User: An exposed leucine, flanked by tyrosines, stands out on a helix of this thioredoxin family protein from a Bacteroidales bacterium.

The target sequence is MRKIFLLCMFFCPLQLLNSQNTYIVTYDTILKQEILIGRLNKNDLMNSDFAEYFYLYHEAYKPEVGIINKLKHLINDVNITIVMGTWCSDSQEQIPKFYKIINLLEYDENKILLIGVDKKKQAREYESLVQSLNIEKIPTFIFYKDEKEISRIIESPETTLEMDMLKILNK

The starting design, a 63-residue minibinder, is DLLEIAMEIAVEILAAMQERRRRRRGRLGRHGRRRLKEEERAAPRIFVRILRAMRRAQRRQQQ

The two are predicted to dock like this:
């Protein structure tokens, strides 16, 4: 009993640290770059090879103020799932722009499920979820109300990201 | 420092390009909009390569 308890305490810090990682950084030998696979947050992107793309597009993007003002009244009951690739040029453009928009909306980032995939859409423990979402192209932004998908933006917006979001959330 | 200045310049150039794209996009057909999208991506790729090279050089000086 006590010897088993001591062994668990000796290994627990290391295993708890590893088991709390929701994503990995892996080197893709075909792309010849590091990519992030699994559940991510904004800081994970900003502390990776994605960081320069994030900074440039996020800082340069100027969402339309009138549309932002309308979205503030519509976004609070929405949950958002995003499937992206850190290696993907559409993701490198659209993901930072999306985070600029939600920052201006003061949206709770904890309501975002952000998933990074490789070229085969592998996602570690989130792979079954990604498969069930029927992802055709990335990035894909999926908008939910009351746990039901209301619409999605696939690859890039038809107009602007904030205008497409307004069209979705207005109906 | 020099890296911060380069980053600010890159942001300003990219912002100007995005504003020009918004004005031109309204006058273009589908083929023209696709070409404009492709043109826009060359600049951020170049900026990222430059910024990474400058960051590597800065780290070597710090030893």
């Amino acid at each position: 009993m006590r010897k088993i308890f001591l062994l668990c305490m000796f290994f627990c810090p290391l295993q708890l640290l590893n088991s709390q990682n929701t994503y990995i950084v892996t080197y893709d030998t075909i792309l010849k770059q590091e990519i992030l696979i699994g559940r991510l947050n904004k800081n994970d992107l900003m502390n990776s090879d994605f960081a320069e793309y994030f900074y440039l597009y996020h800082e340069a993007y100027k969402p339309e103020v009138g549309i932002i003002n309308k979205l503030k009244h519509l976004i609070n009951d929405v949950n958002i799932t995003i499937v992206m690739g850190t290696w993907c040029s559409d993701s490198q453009e659209q993901i930072p722009k999306f985070y600029k928009i939600i920052n201006l909306l003061e949206y709770d980032e904890n309501k975002i499920l952000l998933i990074g995939v490789d070229k085969k859409k592998q996602a570690r423990e989130y792979e079954s979820l990604v498969q069930s979402l029927n992802i055709e192209k990335i990035p894909t932004f999926i908008f939910y109300k009351d746990e039901k998908e209301i619409s999605r933006i696939i690859e890039s917006p038809e107009t602007t990201l904030e205008m497409d979001m307004l069209k979705i959330l207005n109906k | 420092d020099l890296l911060e200045i380069a980053m600010e310049i890159a942001v300003e150039i990219l912002a100007a390009m995005q504003e020009r794209r918004r004005r031109r996009r309204g006058r273009l057909g589908r083929h023209g909009r696709r070409r404009l999208k492709e043109e826009e991506r060359a600049a951020p790729r170049i900026f990222v390569r430059i910024l990474r090279a400058m960051r590597r050089a800065q780290r070597r000086q710090q030893q």

How do they fit together?

Model: That leucine is the target's L56. Binder helix 1 lays M7, V11, L14 and A15 along the target's Y55 to A60, while helix 2 adds P44, V48 and L51. Around them, binder arginines and a lysine pair with the target's acidic E52, D90 and E93. All structures and outcomes here are computed, so each verdict reflects a predicted interface and not a measurement.

User: Is R25K with F47V harmful or helpful?

Model: Harmful, the prediction says. On binder helix 1, R25 hydrogen bonds to the backbone of the target's E158, whereas lysine bonds to that of T159. On helix 2, F47 only grazes the target's L56, and valine sits against it. Neither change obviously explains the decline, and their effects can't be separated.

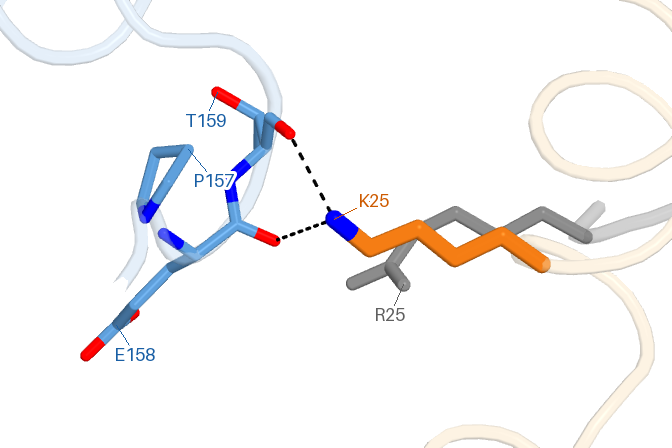
R25K beside the target's P157, E158 and T159, with the old side chain gray, the new one orange and target residues blue. In every panel, a dashed line is a polar contact in that particular model; a bond that most other predictions lack is treated as absent in the text.

User: Is K37R with R45K tolerated without loss of affinity?

Model: Yes, predicted affinity is about unchanged. Arginine at binder position 37 keeps the salt bridge to the target's D90 and adds a hydrogen bond to S156. Position 45 only brushes the target's Y53 and S89 with either side chain. Both helix 2 substitutions preserve charge, which may be why little changes.

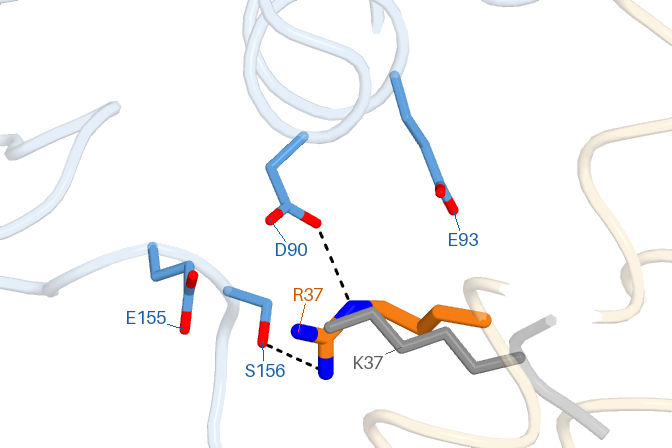
K37R near the target's D90, E93, E155 and S156.

User: What would you anticipate from R22E?

Model: Essentially no change in predicted binding. The binder's R22, on helix 1, skims the target's Y61 and K62, and glutamate skims T159 and T160 instead. With so little contact, even a charge reversal seems to matter little.

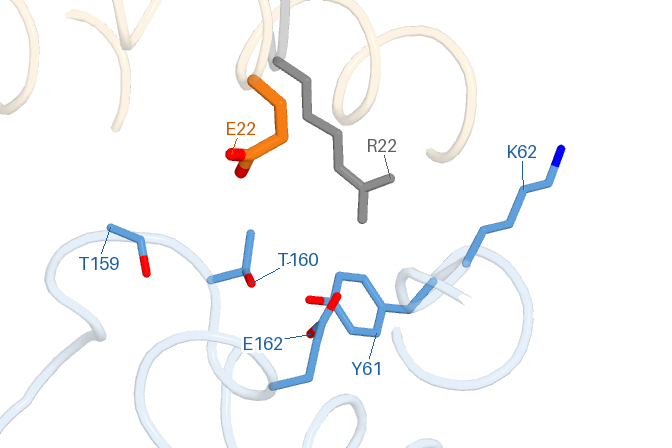
R22E with the target's Y61, K62, T159 and T160.

User: Is Q18Y likely to be harmful?

Model: Yes, it is predicted to weaken binding. On binder helix 1, Q18 lightly touches the target's Y57, A60, Y61 and K97, and tyrosine presses against them all. More contact is evidently no guarantee of improvement. The ring may be too bulky here, though the contacts don't establish that.

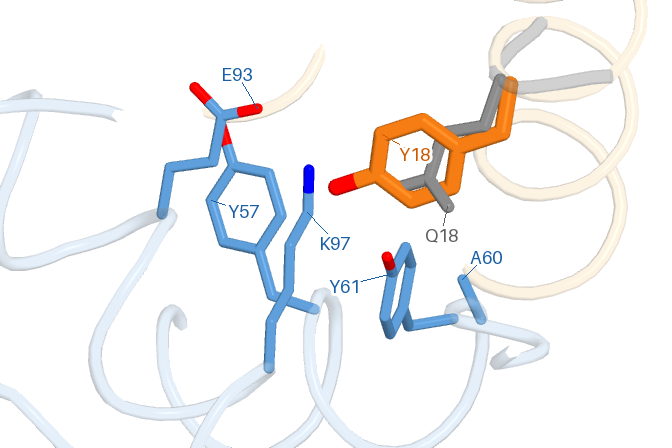
Q18Y among the target's Y57, A60, Y61 and K97.

User: What happens to binding with L14E?

Model: Predicted binding drops sharply. The binder's L14, on helix 1, nestles against the target's L56, Y57 and A60, and the mutant can't be placed on the target with confidence. There are no new contacts to read, but burying a carboxylate against nonpolar side chains is probably costly.

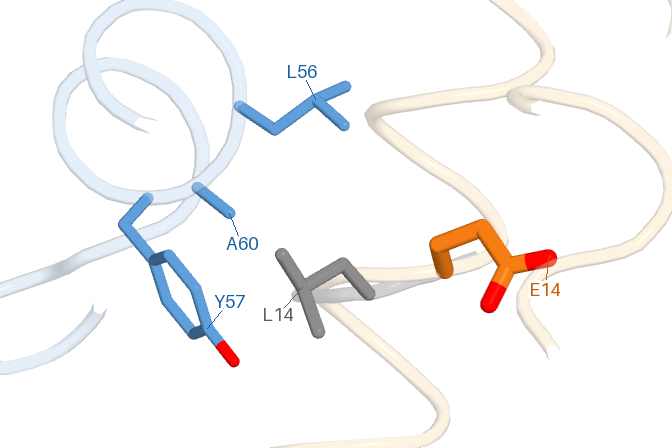
L14E laid onto the earlier design's pose, beside the target's L56, Y57 and A60.

User: How does R41H with L51I fare against the starting design?

Model: It fares better in the prediction and becomes the current lead. On binder helix 2, R41 forms salt bridges with the target's D90 and E93 and a hydrogen bond to S89. Histidine gives up the salt bridges but still rests against S89 and D90, and hydrogen bonds to E93. Isoleucine at 51 keeps the contact with the target's L56.

Elsewhere, the binder's P44 and R45 settle against the target's Y53, and its Q18 bonds to K97. Helix 2 may be seated more snugly, but neither substitution can take the credit alone.

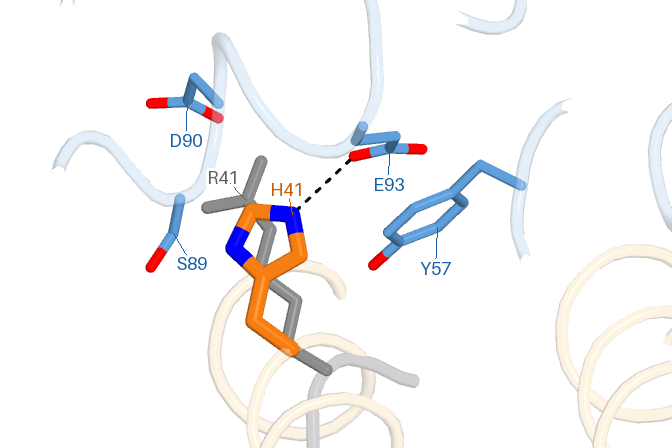
R41H with the target's Y57, S89, D90 and E93.

User: Does I5R help or harm?

Model: Neither, by the prediction. This position on binder helix 1 makes no lasting contact with the target as isoleucine or arginine, so the added charge presumably just meets solvent.

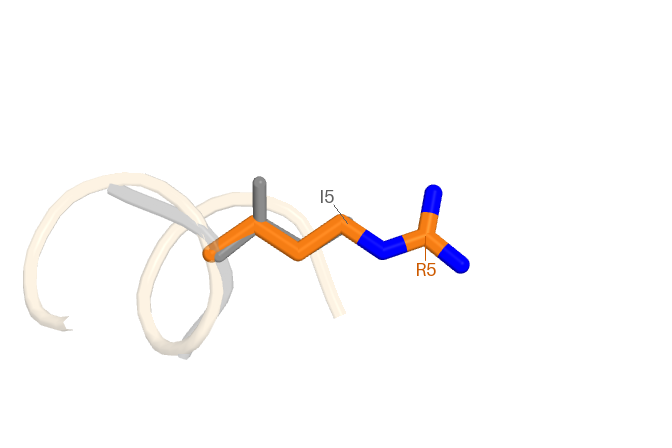
I5R, with no target residue close enough to be drawn.

User: Is P44A tolerated?

Model: Yes, and predicted affinity even improves, so this mutant becomes the current lead, keeping H41 and I51. Alanine lies against the target's Y53 and Y57, as proline does. The binder's E40 gains a hydrogen bond to Y57, while its Q18 loses the one to K97. Proline lacks the amide hydrogen that a helix uses for backbone bonding, so alanine plausibly regularizes helix 2 while staying small enough for the tyrosines.

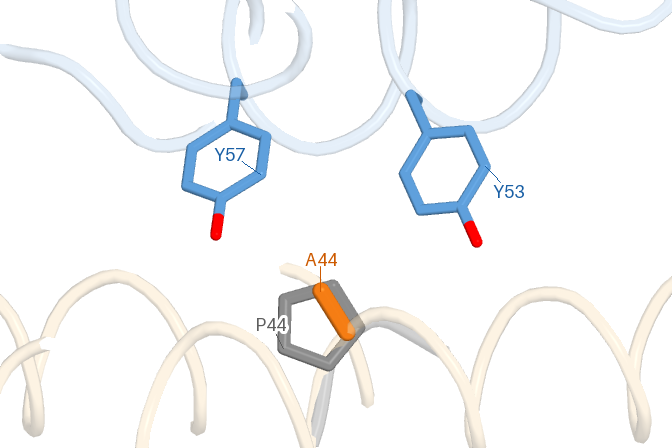
P44A against the target's Y53 and Y57.

User: What would you expect from E40A?

Model: About the same predicted binding. On binder helix 2, E40 bonds to the target's Y57 but also sits near the like-charged E93. Alanine removes both interactions and only grazes Y57, and a hydrogen bond that the current lead makes from H41 to the target's S89 goes too. Lost bonding and relieved repulsion may cancel.

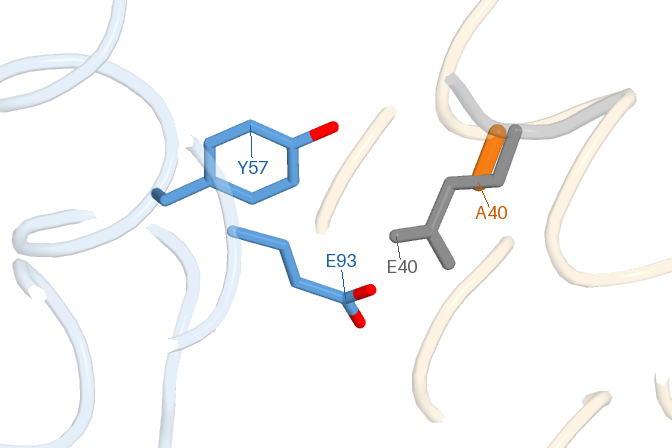
E40A near the target's Y57 and E93.

User: Is R45Y likely to hurt binding?

Model: No, it is predicted to be neutral. On binder helix 2, R45 leans on the target's Y53, whereas tyrosine hardly reaches it, and the binder's A44 loses its contact with Y53 as well. These particular contacts seem dispensable.

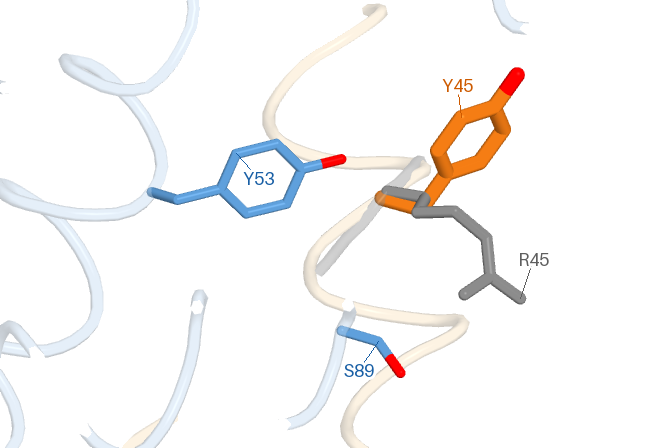
R45Y near the target's Y53 and S89.

User: What does L14R do to binding?

Model: Predicted binding decreases. Arginine still lies against the target's L56, Y57 and A60, but the binder's V11 loses touch with L56, and its E40 and H41 lose their bonds to Y57 and S89. New bonds from the binder's Q18 to the target's K97 and A60 backbone don't make up for it. Arginine's long stem can probably imitate leucine in part, as glutamate's shorter one cannot, but charge still seems to suit this patch poorly.

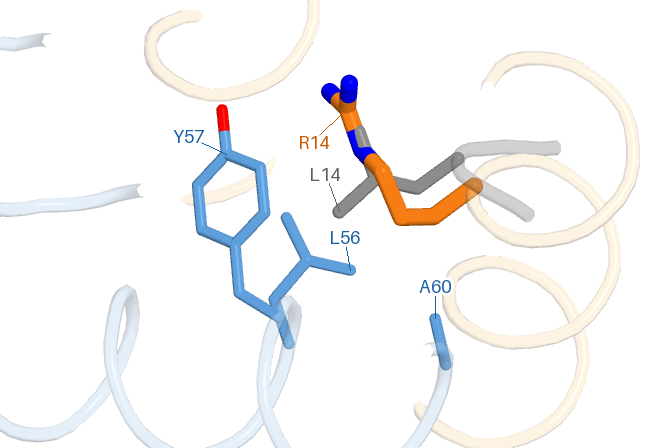
L14R against the target's L56, Y57 and A60.

User: How does L14K with R25Y compare with the current lead?

Model: It fares worse in the prediction. Lysine keeps leucine's target neighbors, but the binder's I51 comes away from L56, and the same E40 and H41 bonds vanish, despite gains at its Q18 and K37. Tyrosine at 25 gives up arginine's hydrogen bonds to the target's P157 and E158 backbone. Either substitution could contribute, though the result fits the other charged replacements of L14.

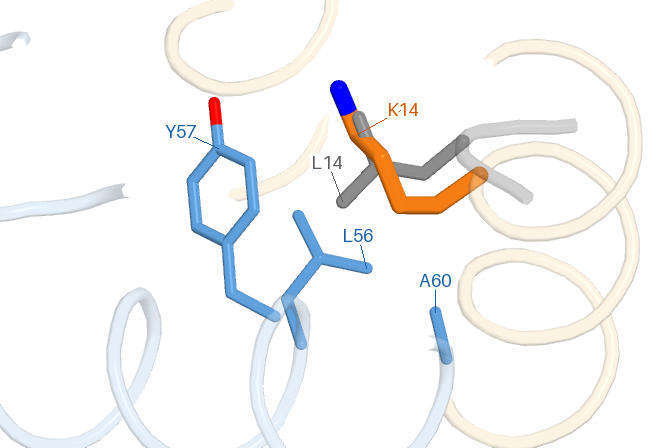
L14K against the target's L56, Y57 and A60.

User: Is R21Y helpful or harmful?

Model: Neither, as modelled. On binder helix 1, R21 forms a salt bridge with the target's E93 but lies near the positive K97, and tyrosine makes no persistent contact. The binder's charges also rearrange, with R34 taking over the target's D90 from K37. That, and the relieved repulsion, may offset the lost bridge.

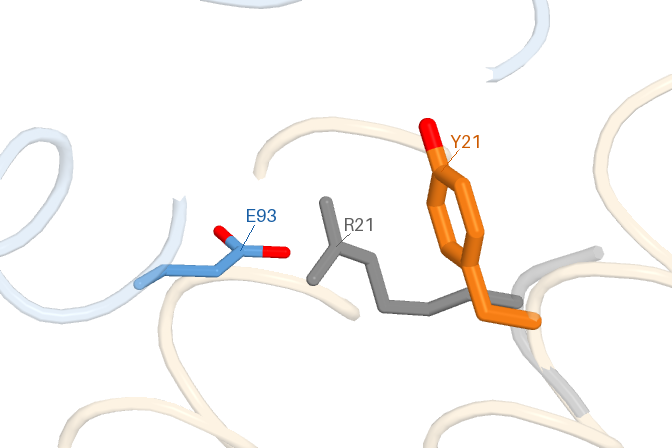
R21Y near the target's E93.

User: Is K37I tolerated without loss of affinity?

Model: Yes, predicted affinity holds. Isoleucine can't make lysine's salt bridge with the target's D90, but the binder's R34 again steps in, which suggests that neighboring basic residues cover for one another. The binder's R25 also trades its bonds to the target's P157 and E158 backbone for contact with T159.

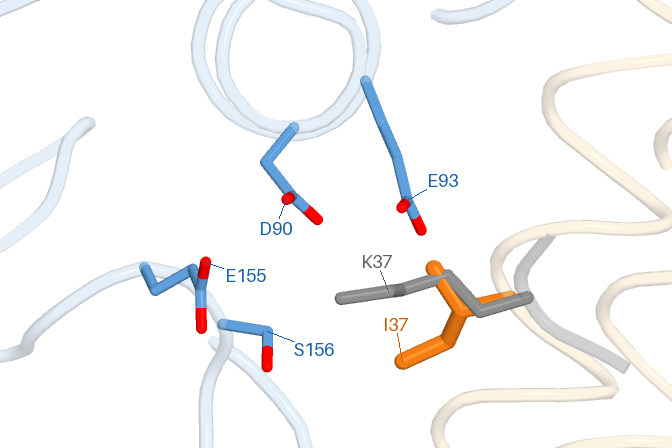
K37I near the target's D90, E93, E155 and S156.

User: What would you anticipate from M7I with A15R?

Model: Essentially no change in computed binding. On binder helix 1, isoleucine keeps methionine's contact with the target's Y55. A15 touches only the target's A60, whereas arginine also hydrogen bonds to the backbone of E59 and A60 and reaches K62. The like charge of K62 may cancel the benefit of those bonds.

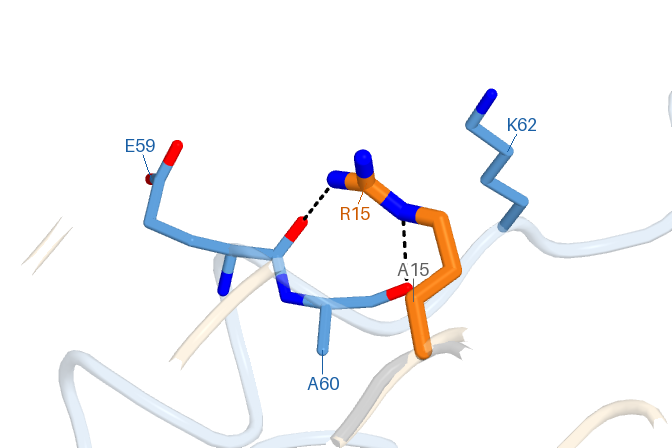
A15R with the target's E59, A60 and K62.

User: Is V11E with R55P likely to be harmful?

Model: Yes, the prediction is weaker binding. On binder helix 1, V11 fits among the target's Y55, L56, E59 and A60, while glutamate touches only E59, another acid. Proline at 55 drops the salt bridge to the target's E52 and may distort helix 2. Both are plausible causes, and this mutant can't distinguish them.

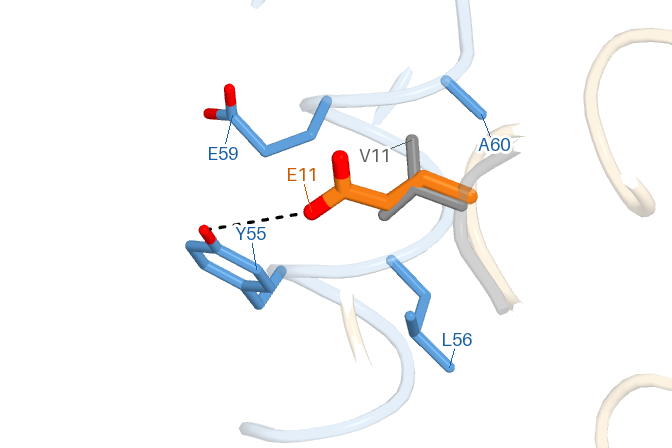
V11E with the target's Y55, L56, E59 and A60.

User: What happens with M7I alone?

Model: Predicted binding stays put. Isoleucine again rests on the target's Y55, so either nonpolar side chain seems to serve. The binder's R25 shifts from the target's P157 and E158 backbone toward T159 at no apparent cost.

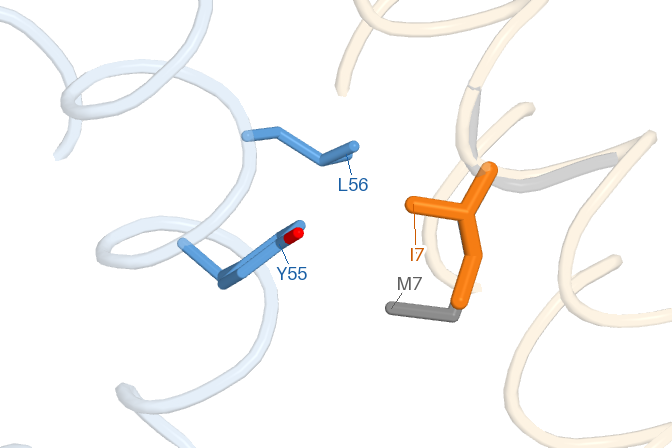
M7I beside the target's Y55 and L56.

User: How does Q18P fare against the current lead?

Model: It is predicted to fare worse. Glutamine's light contacts with the target's Y57, A60, Y61 and K97 disappear. The binder's R25, E40 and H41 lose hydrogen bonds to P157, Y57 and S89 respectively, although its R45 gains one to S89. Proline probably disturbs helix 1. Since tyrosine also does worse here, the position may prefer a flexible, helix-compatible side chain of moderate size.

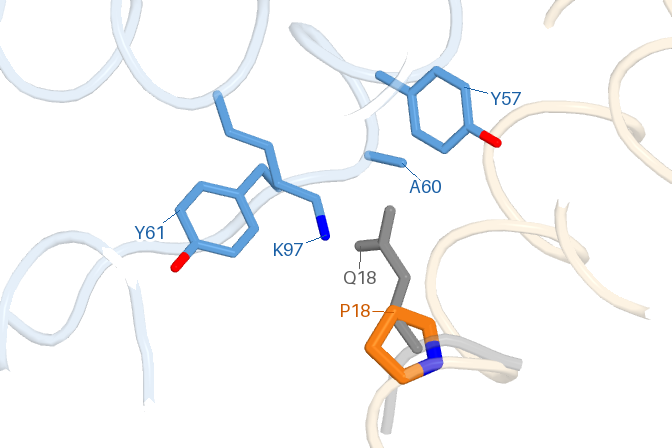
Q18P with the target's Y57, A60, Y61 and K97.

User: Which design comes out best overall?

Model: The one carrying R41H, L51I and P44A, which is predicted to bind far better than the start, with a confidently modelled interface.

Its sequence is DLLEIAMEIAVEILAAMQERRRRRRGRLGRHGRRRLKEEEHAAARIFVRIIRAMRRAQRRQQQ

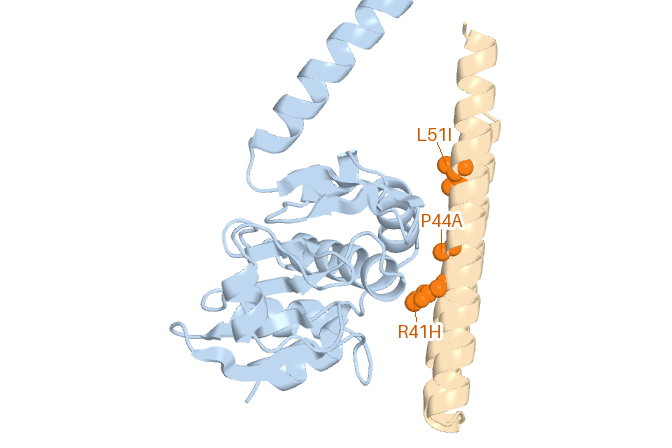
The final complex, with the target pale blue, the binder pale orange and side chains that differ from the start as orange spheres.

User: So what does this target want from a binder?

Model: The predictions favor nonpolar cover for the target's helix from Y53 to A60. Leucine at binder position 14 has the clearest support, with V11, V48 and I51 around it and methionine or isoleucine at 7. Against the target's Y53 and Y57, they favor a small, helix-forming alanine at 44. Histidine at 41, facing the target's S89, D90 and E93, is favored together with I51, though the two are only assessed as a pair.

At the rim, the best design keeps R52 and R55 by the target's E52, and R25 by the loop around E158. Binder positions 21, 37, 40 and 45 each accept a different kind of side chain, and extra polar contacts bring no reliable gain. The predictions argue against charge at 14, especially an acid, against tyrosine or proline at 18, and against proline at 44. More tentatively, since they come from paired substitutions, they also discourage an acid at 11, proline at 55 and replacing R25.